# Fitting a minibinder to a GNAT acetyltransferase

An aspartate stood out at this site: a charged side chain in the company of tryptophans and a methionine. It belonged to the target, a GNAT family acetyltransferase from Abiotrophia, which was paired here with a 72-residue minibinder. Every structure below was computed, and every verdict on binding was a prediction from the modelled interface, not a measurement.

Target sequence: MKAIGTQSLITEDLILRRFELSDAPAMFSNWAGRPDNVTYLTWPAHADLSVTQATLERWVAAYQDGDTFKWAITLKSQPDQVIGDISGVGYDPATNSITIGYVLGRDYWGKGYMTQALIAVSRFFLQEADINRLRATHDTANPGSGRVMQKAGFHFEGILRQAGCNNQGIVDSAYYSLLKSDL

Starting binder sequence: MSEVYERFLSLLRRERRSRNAAIRRAADFYLDQVDQYRRTGGGGRFSYFASDDLFYAYMREHFLRQVDRIRR

In silico complex, binder last:
Amino acid sequence: MKAIGTQSLITEDLILRRFELSDAPAMFSNWAGRPDNVTYLTWPAHADLSVTQATLERWVAAYQDGDTFKWAITLKSQPDQVIGDISGVGYDPATNSITIGYVLGRDYWGKGYMTQALIAVSRFFLQEADINRLRATHDTANPGSGRVMQKAGFHFEGILRQAGCNNQGIVDSAYYSLLKSDL
Amino acid sequence: MSEVYERFLSLLRRERRSRNAAIRRAADFYLDQVDQYRRTGGGGRFSYFASDDLFYAYMREHFLRQVDRIRR
């Protein structure tokens, strides 16, 4: 892994950039404060804007570390309006692998945005950051996340029963992967 | 360490000795979640928690719901 940190990425419709403290209102309103947006996620919707502000303070501070990989998703047409988050976490040096997690504000679903973001971040990790393997997982009750992974070229590996924990409790997790050699 | 953390660990350690095998397994699962959180410094999939106490309170509520479900 090259510890090059979060580098800006551009897709057909998106700019993927570092989060800024000023992103808190849009983040809160578009996804972090929305209970219906976090059904299958591992954290509760933020109760108020101050929770989102405190969260962003921790994220912005983390960018000084070259192993921080966390992108704000924005539209080219409105690059100051964050609509989601995509990140790489859990680097495993034994297999040179990283896990990708993401969330998109519900109002922005169904437009191919997360697929664009996942492809761009995957290519960044496999081609620029010297990562060999990407992992992505989702609650089996949330098949839309699996469709995004399939469209981005990820390979289904199986279901780990009762291996996940999210707002629904203990859940079954579907596992996907993408290798550098798949590109 | 905070009172929220100590109360949660005390609860998990007590329920780990439960006569109910499903409750013991749930307590072990949530102990592992706490260990993962601490190893990452609240990073990774836990990064949306604004503070450690918010994480511990959330996990405690999750665990208690699971215990209630098992005891029904």

At the start, a binder loop placed Y48 against that aspartate, the target's D85, while the neighbouring F49 lay on the target's W43 and P44. The binder's second helix brought F29 and Y30 to a target loop around C165. Its third helix met the same loop through Y58 and H62.

## The binder loop's edge and the N167 contact

The first mutant, S51D, was predicted to be harmless but no better, so the starting design stayed. The binder's S51 only grazed the target's R58, and aspartate did the same. Opposite charges can attract, but no salt bridge appeared.

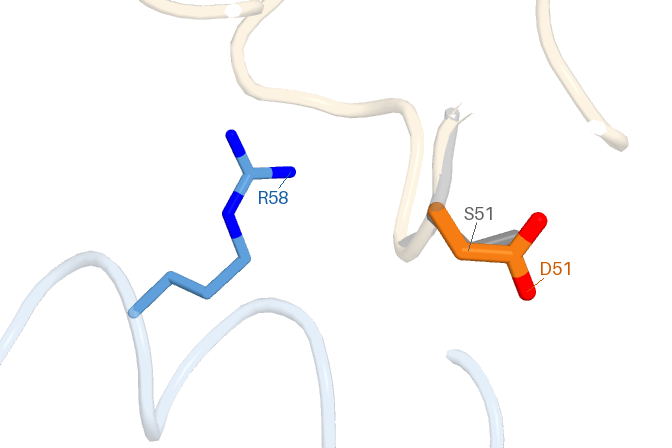
S51D beside the target's R58, with the old side chain in gray, the new one in orange and the target in blue. These views use one predicted model apiece and draw its polar contacts as dashes; the description keeps to bonds found in a majority of the models.

H62M gave a predicted gain and became the best design so far. On the third helix, histidine had hydrogen-bonded to the backbone of the target's N166 and rested against N167. Methionine gave up the bond and kept the packing, while the binder's A50 lost its contact with the target's V51. A flexible, nonpolar side chain may have fitted this surface better, or cost less to remove from water.

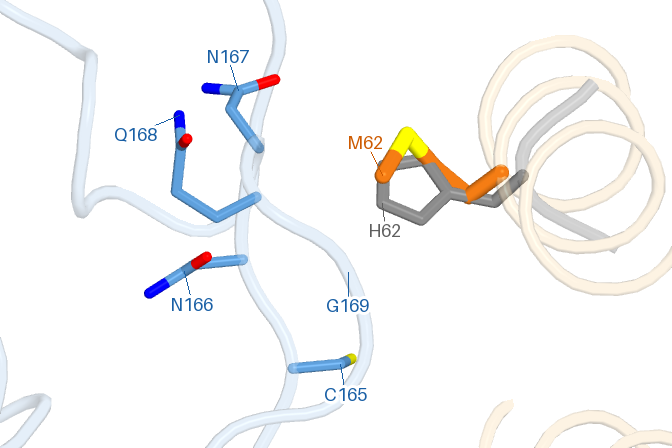
H62M beside the target loop from C165 to G169.

S51D, tried again with M62 in place, left the modelled interface about as good as before and was not kept. Position 51 still only brushed the target's R58. The backbone of the binder's G41 gained a hydrogen bond to that arginine, with no evident benefit.

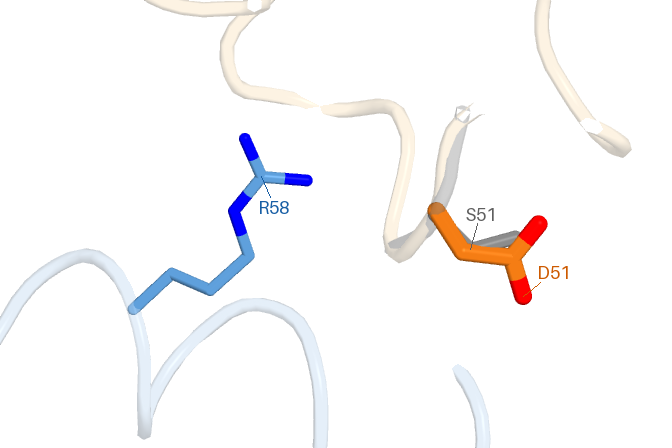
S51D and the target's R58.

## The body of the binder loop

R45W+A50E brought a large predicted loss. The binder's R45 had skimmed the target's T42 and V89, whereas tryptophan settled against G101 and Y102. E50 leaned on the target's V51 and A54 and bonded through its backbone to R58, all residues that alanine had scarcely reached. Other contacts appeared too, though the binder's Y58 left the target's T42. The contacts did not explain the loss, and neither substitution could be blamed alone.

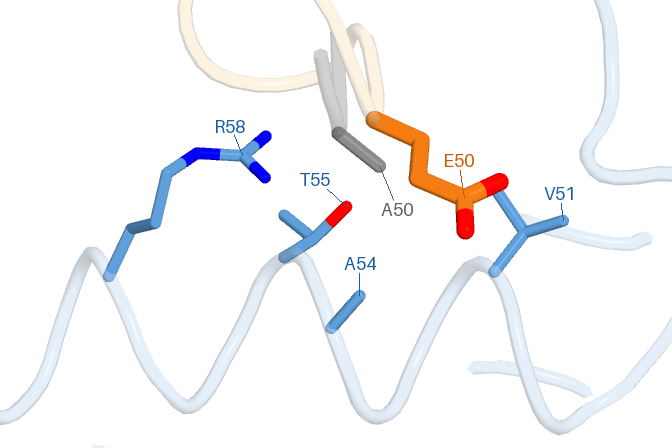
A50E with the target's V51, A54, T55 and R58.

With Y48S, the modelled interface deteriorated sharply. The binder's tyrosine had nestled among the target's M27, W43, W59 and D85, hydrogen-bonding to W31 and D85 and, through its backbone, to H46. Serine touched and bonded to W43 alone, and the binder's S47 stopped packing against the target's W59. Tyrosine probably suited this pocket because it offered both a broad ring for the nonpolar walls and a hydroxyl that reached the polar partners.

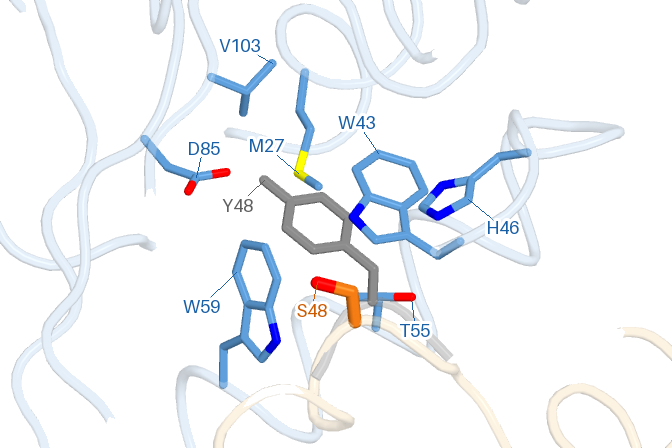
Y48S among target residues including M27, W43, W59 and D85.

A50M was expected to hurt and was set aside. Methionine packed against V51 and A54 on a target helix that the binder's alanine had touched only lightly. Added nonpolar contact often helps, so the contacts alone left this result unexplained.

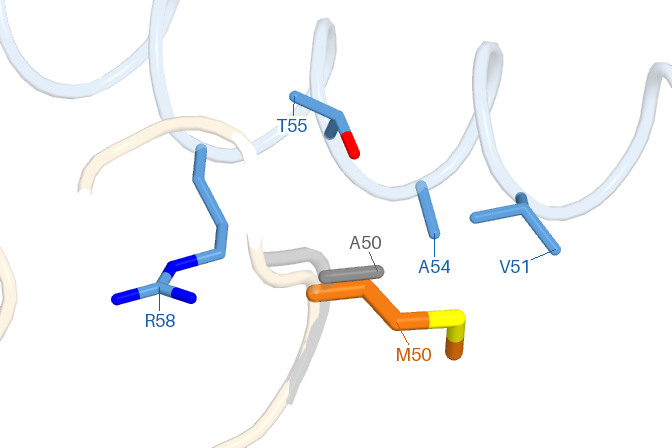
A50M facing the target's V51, A54, T55 and R58.

## Where the third helix met two target loops

Y58I was predicted to be very harmful. The binder's Y58 had spanned two target loops, lying on T42, W43 and P44 in one while touching and hydrogen-bonding to N167 in the other. Isoleucine retained only P44, and the binder's M62 moved from the target's N167 to N166. A short, branched side chain apparently could not cover the same distance.

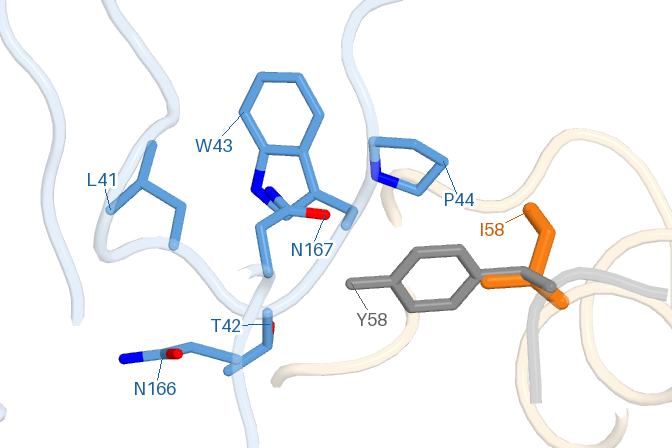
Y58I with the target's T42, W43, P44 and N167.

Y58W, in turn, was predicted to be harmless, though it offered no advantage and tyrosine stayed. Tryptophan preserved the same packing partners and a hydrogen bond to the target's N167, and also reached N166. This suggested that the position called for a large aromatic ring with a polar group, which either residue could supply.

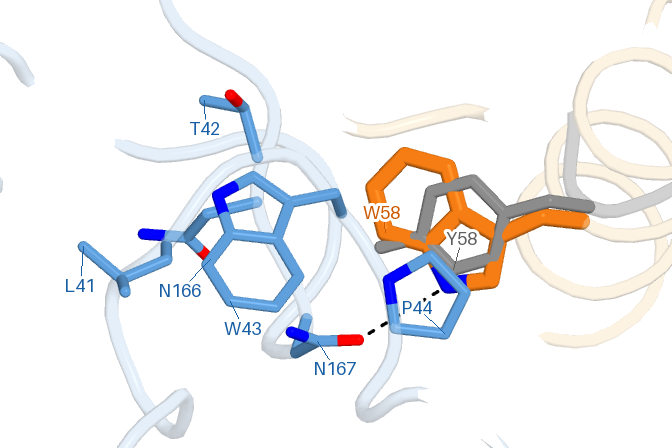
Y58W with the target's T42, W43, P44, N166 and N167.

## The D85 pocket and the flanking helices

Y48L+Y58L produced a large predicted loss. The mutant could not be placed reliably on the target, so its contacts were unknown. Leucine is hydrophobic but lacks the ring and hydroxyl of the binder's tyrosines. That was a plausible cause, although the share of each substitution remained unclear.

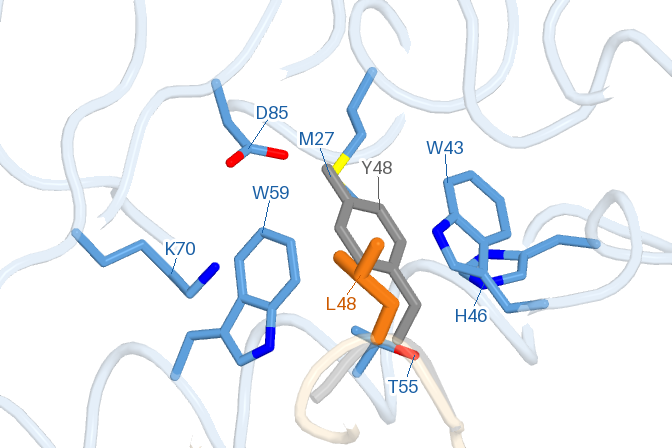
Y48L, overlaid on the earlier design's pose, near the target's M27, W43, W59 and D85.

Q36F+Y48S was expected to hurt badly. Position 36, on the binder's second helix, made no consistent target contact as either glutamine or phenylalanine. Of the tyrosine's partners, S48 kept only the target's W43, and new contacts from the binder's R45, F46 and F49 to the target's T42 did not compensate. Since Y48S alone had caused a large predicted loss, it probably accounted for this one.

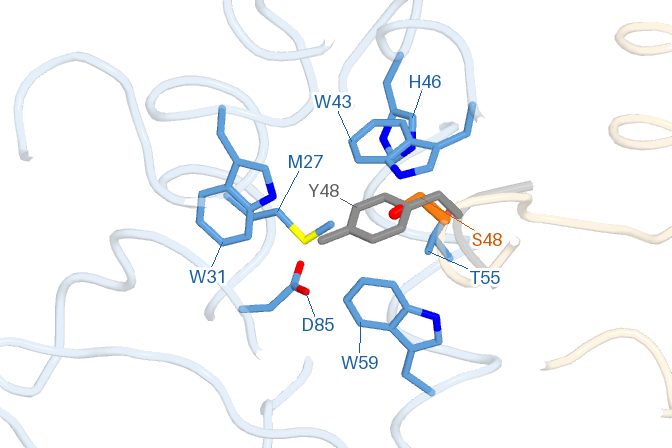
Y48S with the target's M27, W31, W43, W59 and D85.

With F29M+Q33N, the modelled interface improved, and both second-helix substitutions joined M62 in the best design so far. F29 had covered the target's G164, C165 and I170, while methionine covered A163, G164 and I170. Shortening Q33 to asparagine left only a glancing contact with the target's C165.

Farther away, the binder's Y37 gained a hydrogen bond to the target's R58, and R45 gained packing and a backbone hydrogen bond with the target's T42. The binder's Y30 and Y58 lost contact with the target's I170 and T42, respectively. Slimmer side chains may have let the helix settle more comfortably, but neither substitution was tested alone.

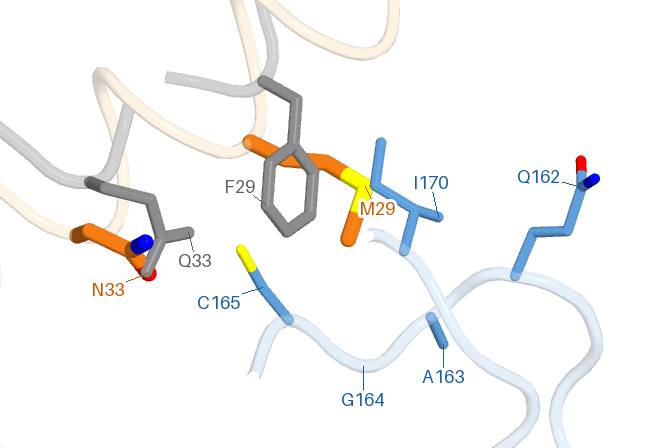
F29M+Q33N beside the target's Q162, A163, G164, C165 and I170.

Y48I, made on this new background, was predicted to be strongly harmful. Isoleucine still touched the target's W43 and W59, but it lost M27 and the hydrogen bonds to W31 and D85, and its backbone bonded to T55 instead of H46. The binder shifted, losing the recently gained contacts of its Y37 and R45. Hydrophobicity alone seemed insufficient for this pocket.

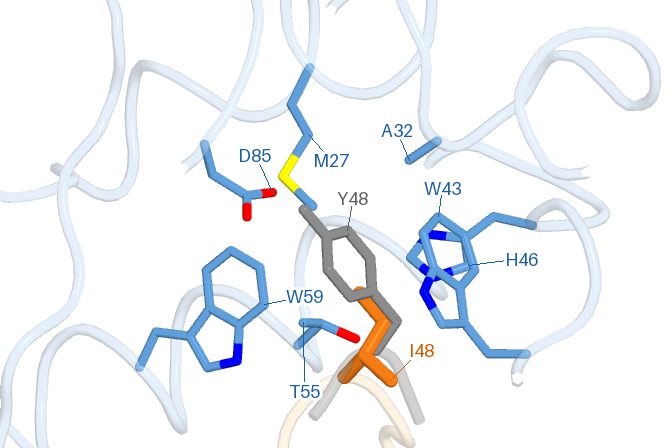
Y48I among the target's M27, W43, H46, T55, W59 and D85.

Y48R+S51G led to a steep predicted loss. No dependable binding arrangement emerged, so any explanation was tentative. Arginine might in principle pair with the target's D85, but it could hardly reproduce the fit of a tyrosine ring. Glycine removed little direct contact, though it may have loosened the binder loop.

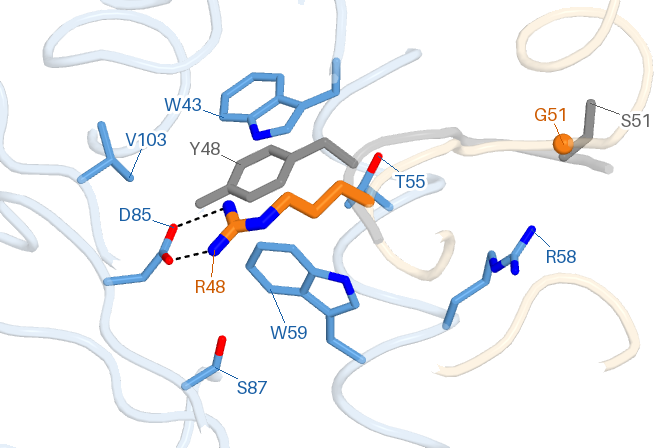
Y48R+S51G with target residues including W43, R58, W59 and D85.

## The third helix, from R58 to N167 on the target

For D52S+Y58I, the modelled interface deteriorated greatly. In the best design so far, the binder's D52 formed a salt bridge with the target's R58, while the binder's Y58 lay on W43 and P44 and bonded to N167. The mutant's position on the target was too uncertain to read contacts from. Y58I had already been very harmful in an earlier prediction, so the cost of removing the charge could not be separated out.

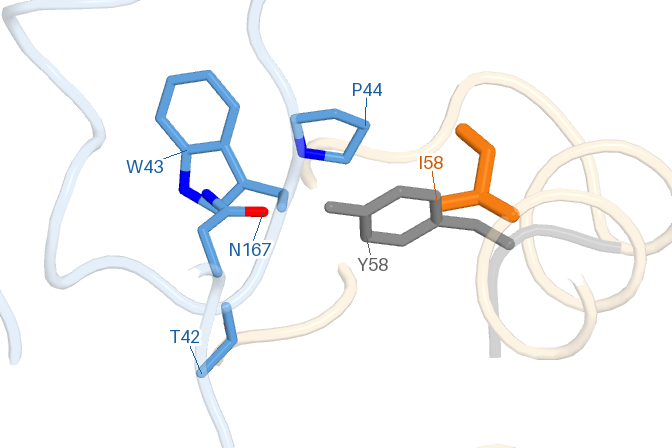
Y58I near the target's T42, W43, P44 and N167.

D52I+Y58L was likewise expected to hurt severely, and it too lacked a reliable placement. Both a charged and an aromatic binder residue had become aliphatic, unable to form the salt bridge to the target's R58 or the side-chain hydrogen bond to N167. Either change, or both, could have been responsible.

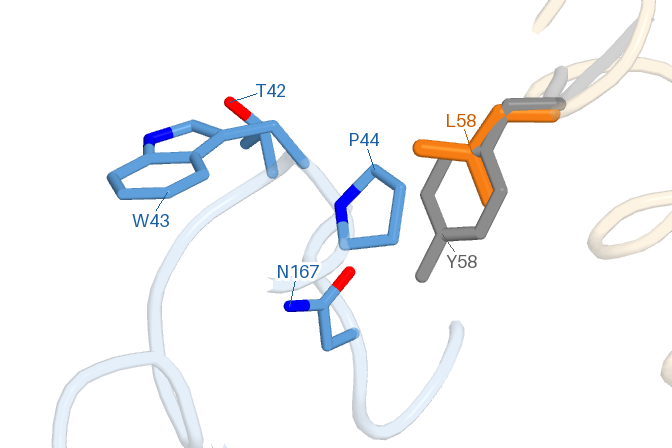
Y58L, overlaid on the earlier design's pose, with the target's T42, W43, P44 and N167.

## The whole interface

The overall best design carried F29M+Q33N+H62M. It represented a large predicted gain over the start, and its interface was modelled with confidence.

Final binder sequence: MSEVYERFLSLLRRERRSRNAAIRRAADMYLDNVDQYRRTGGGGRFSYFASDDLFYAYMREMFLRQVDRIRR

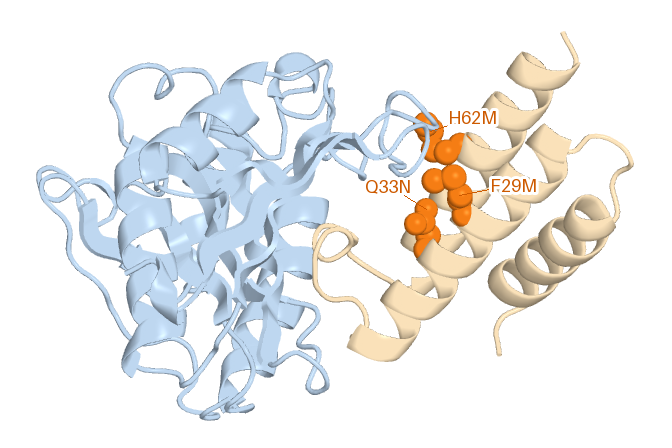
The final complex, with the target in pale blue, the binder in pale orange and the side chains changed by F29M+Q33N+H62M as orange spheres.

The predictions favored a binder built around two aromatic anchors. At binder position 48, that meant tyrosine, packed among the target's M27, W43 and W59 and hydrogen-bonded to W31 and D85. At binder position 58, either tyrosine or tryptophan linked the target's W43 and P44 to N167. Every mutant that gave up either ring suffered a large predicted loss.

The predicted gains lay along the target loop from A163 to I170, with methionine at binder position 62 and the combination of methionine at 29 and asparagine at 33. Elsewhere on the binder, the predictions favored keeping alanine at 50 over a longer side chain and were indifferent to aspartate at 51. They were also consistent with retaining R45 and the D52 salt bridge, although neither was changed alone. Above all, they argued against putting small, aliphatic or charged side chains in place of the anchors.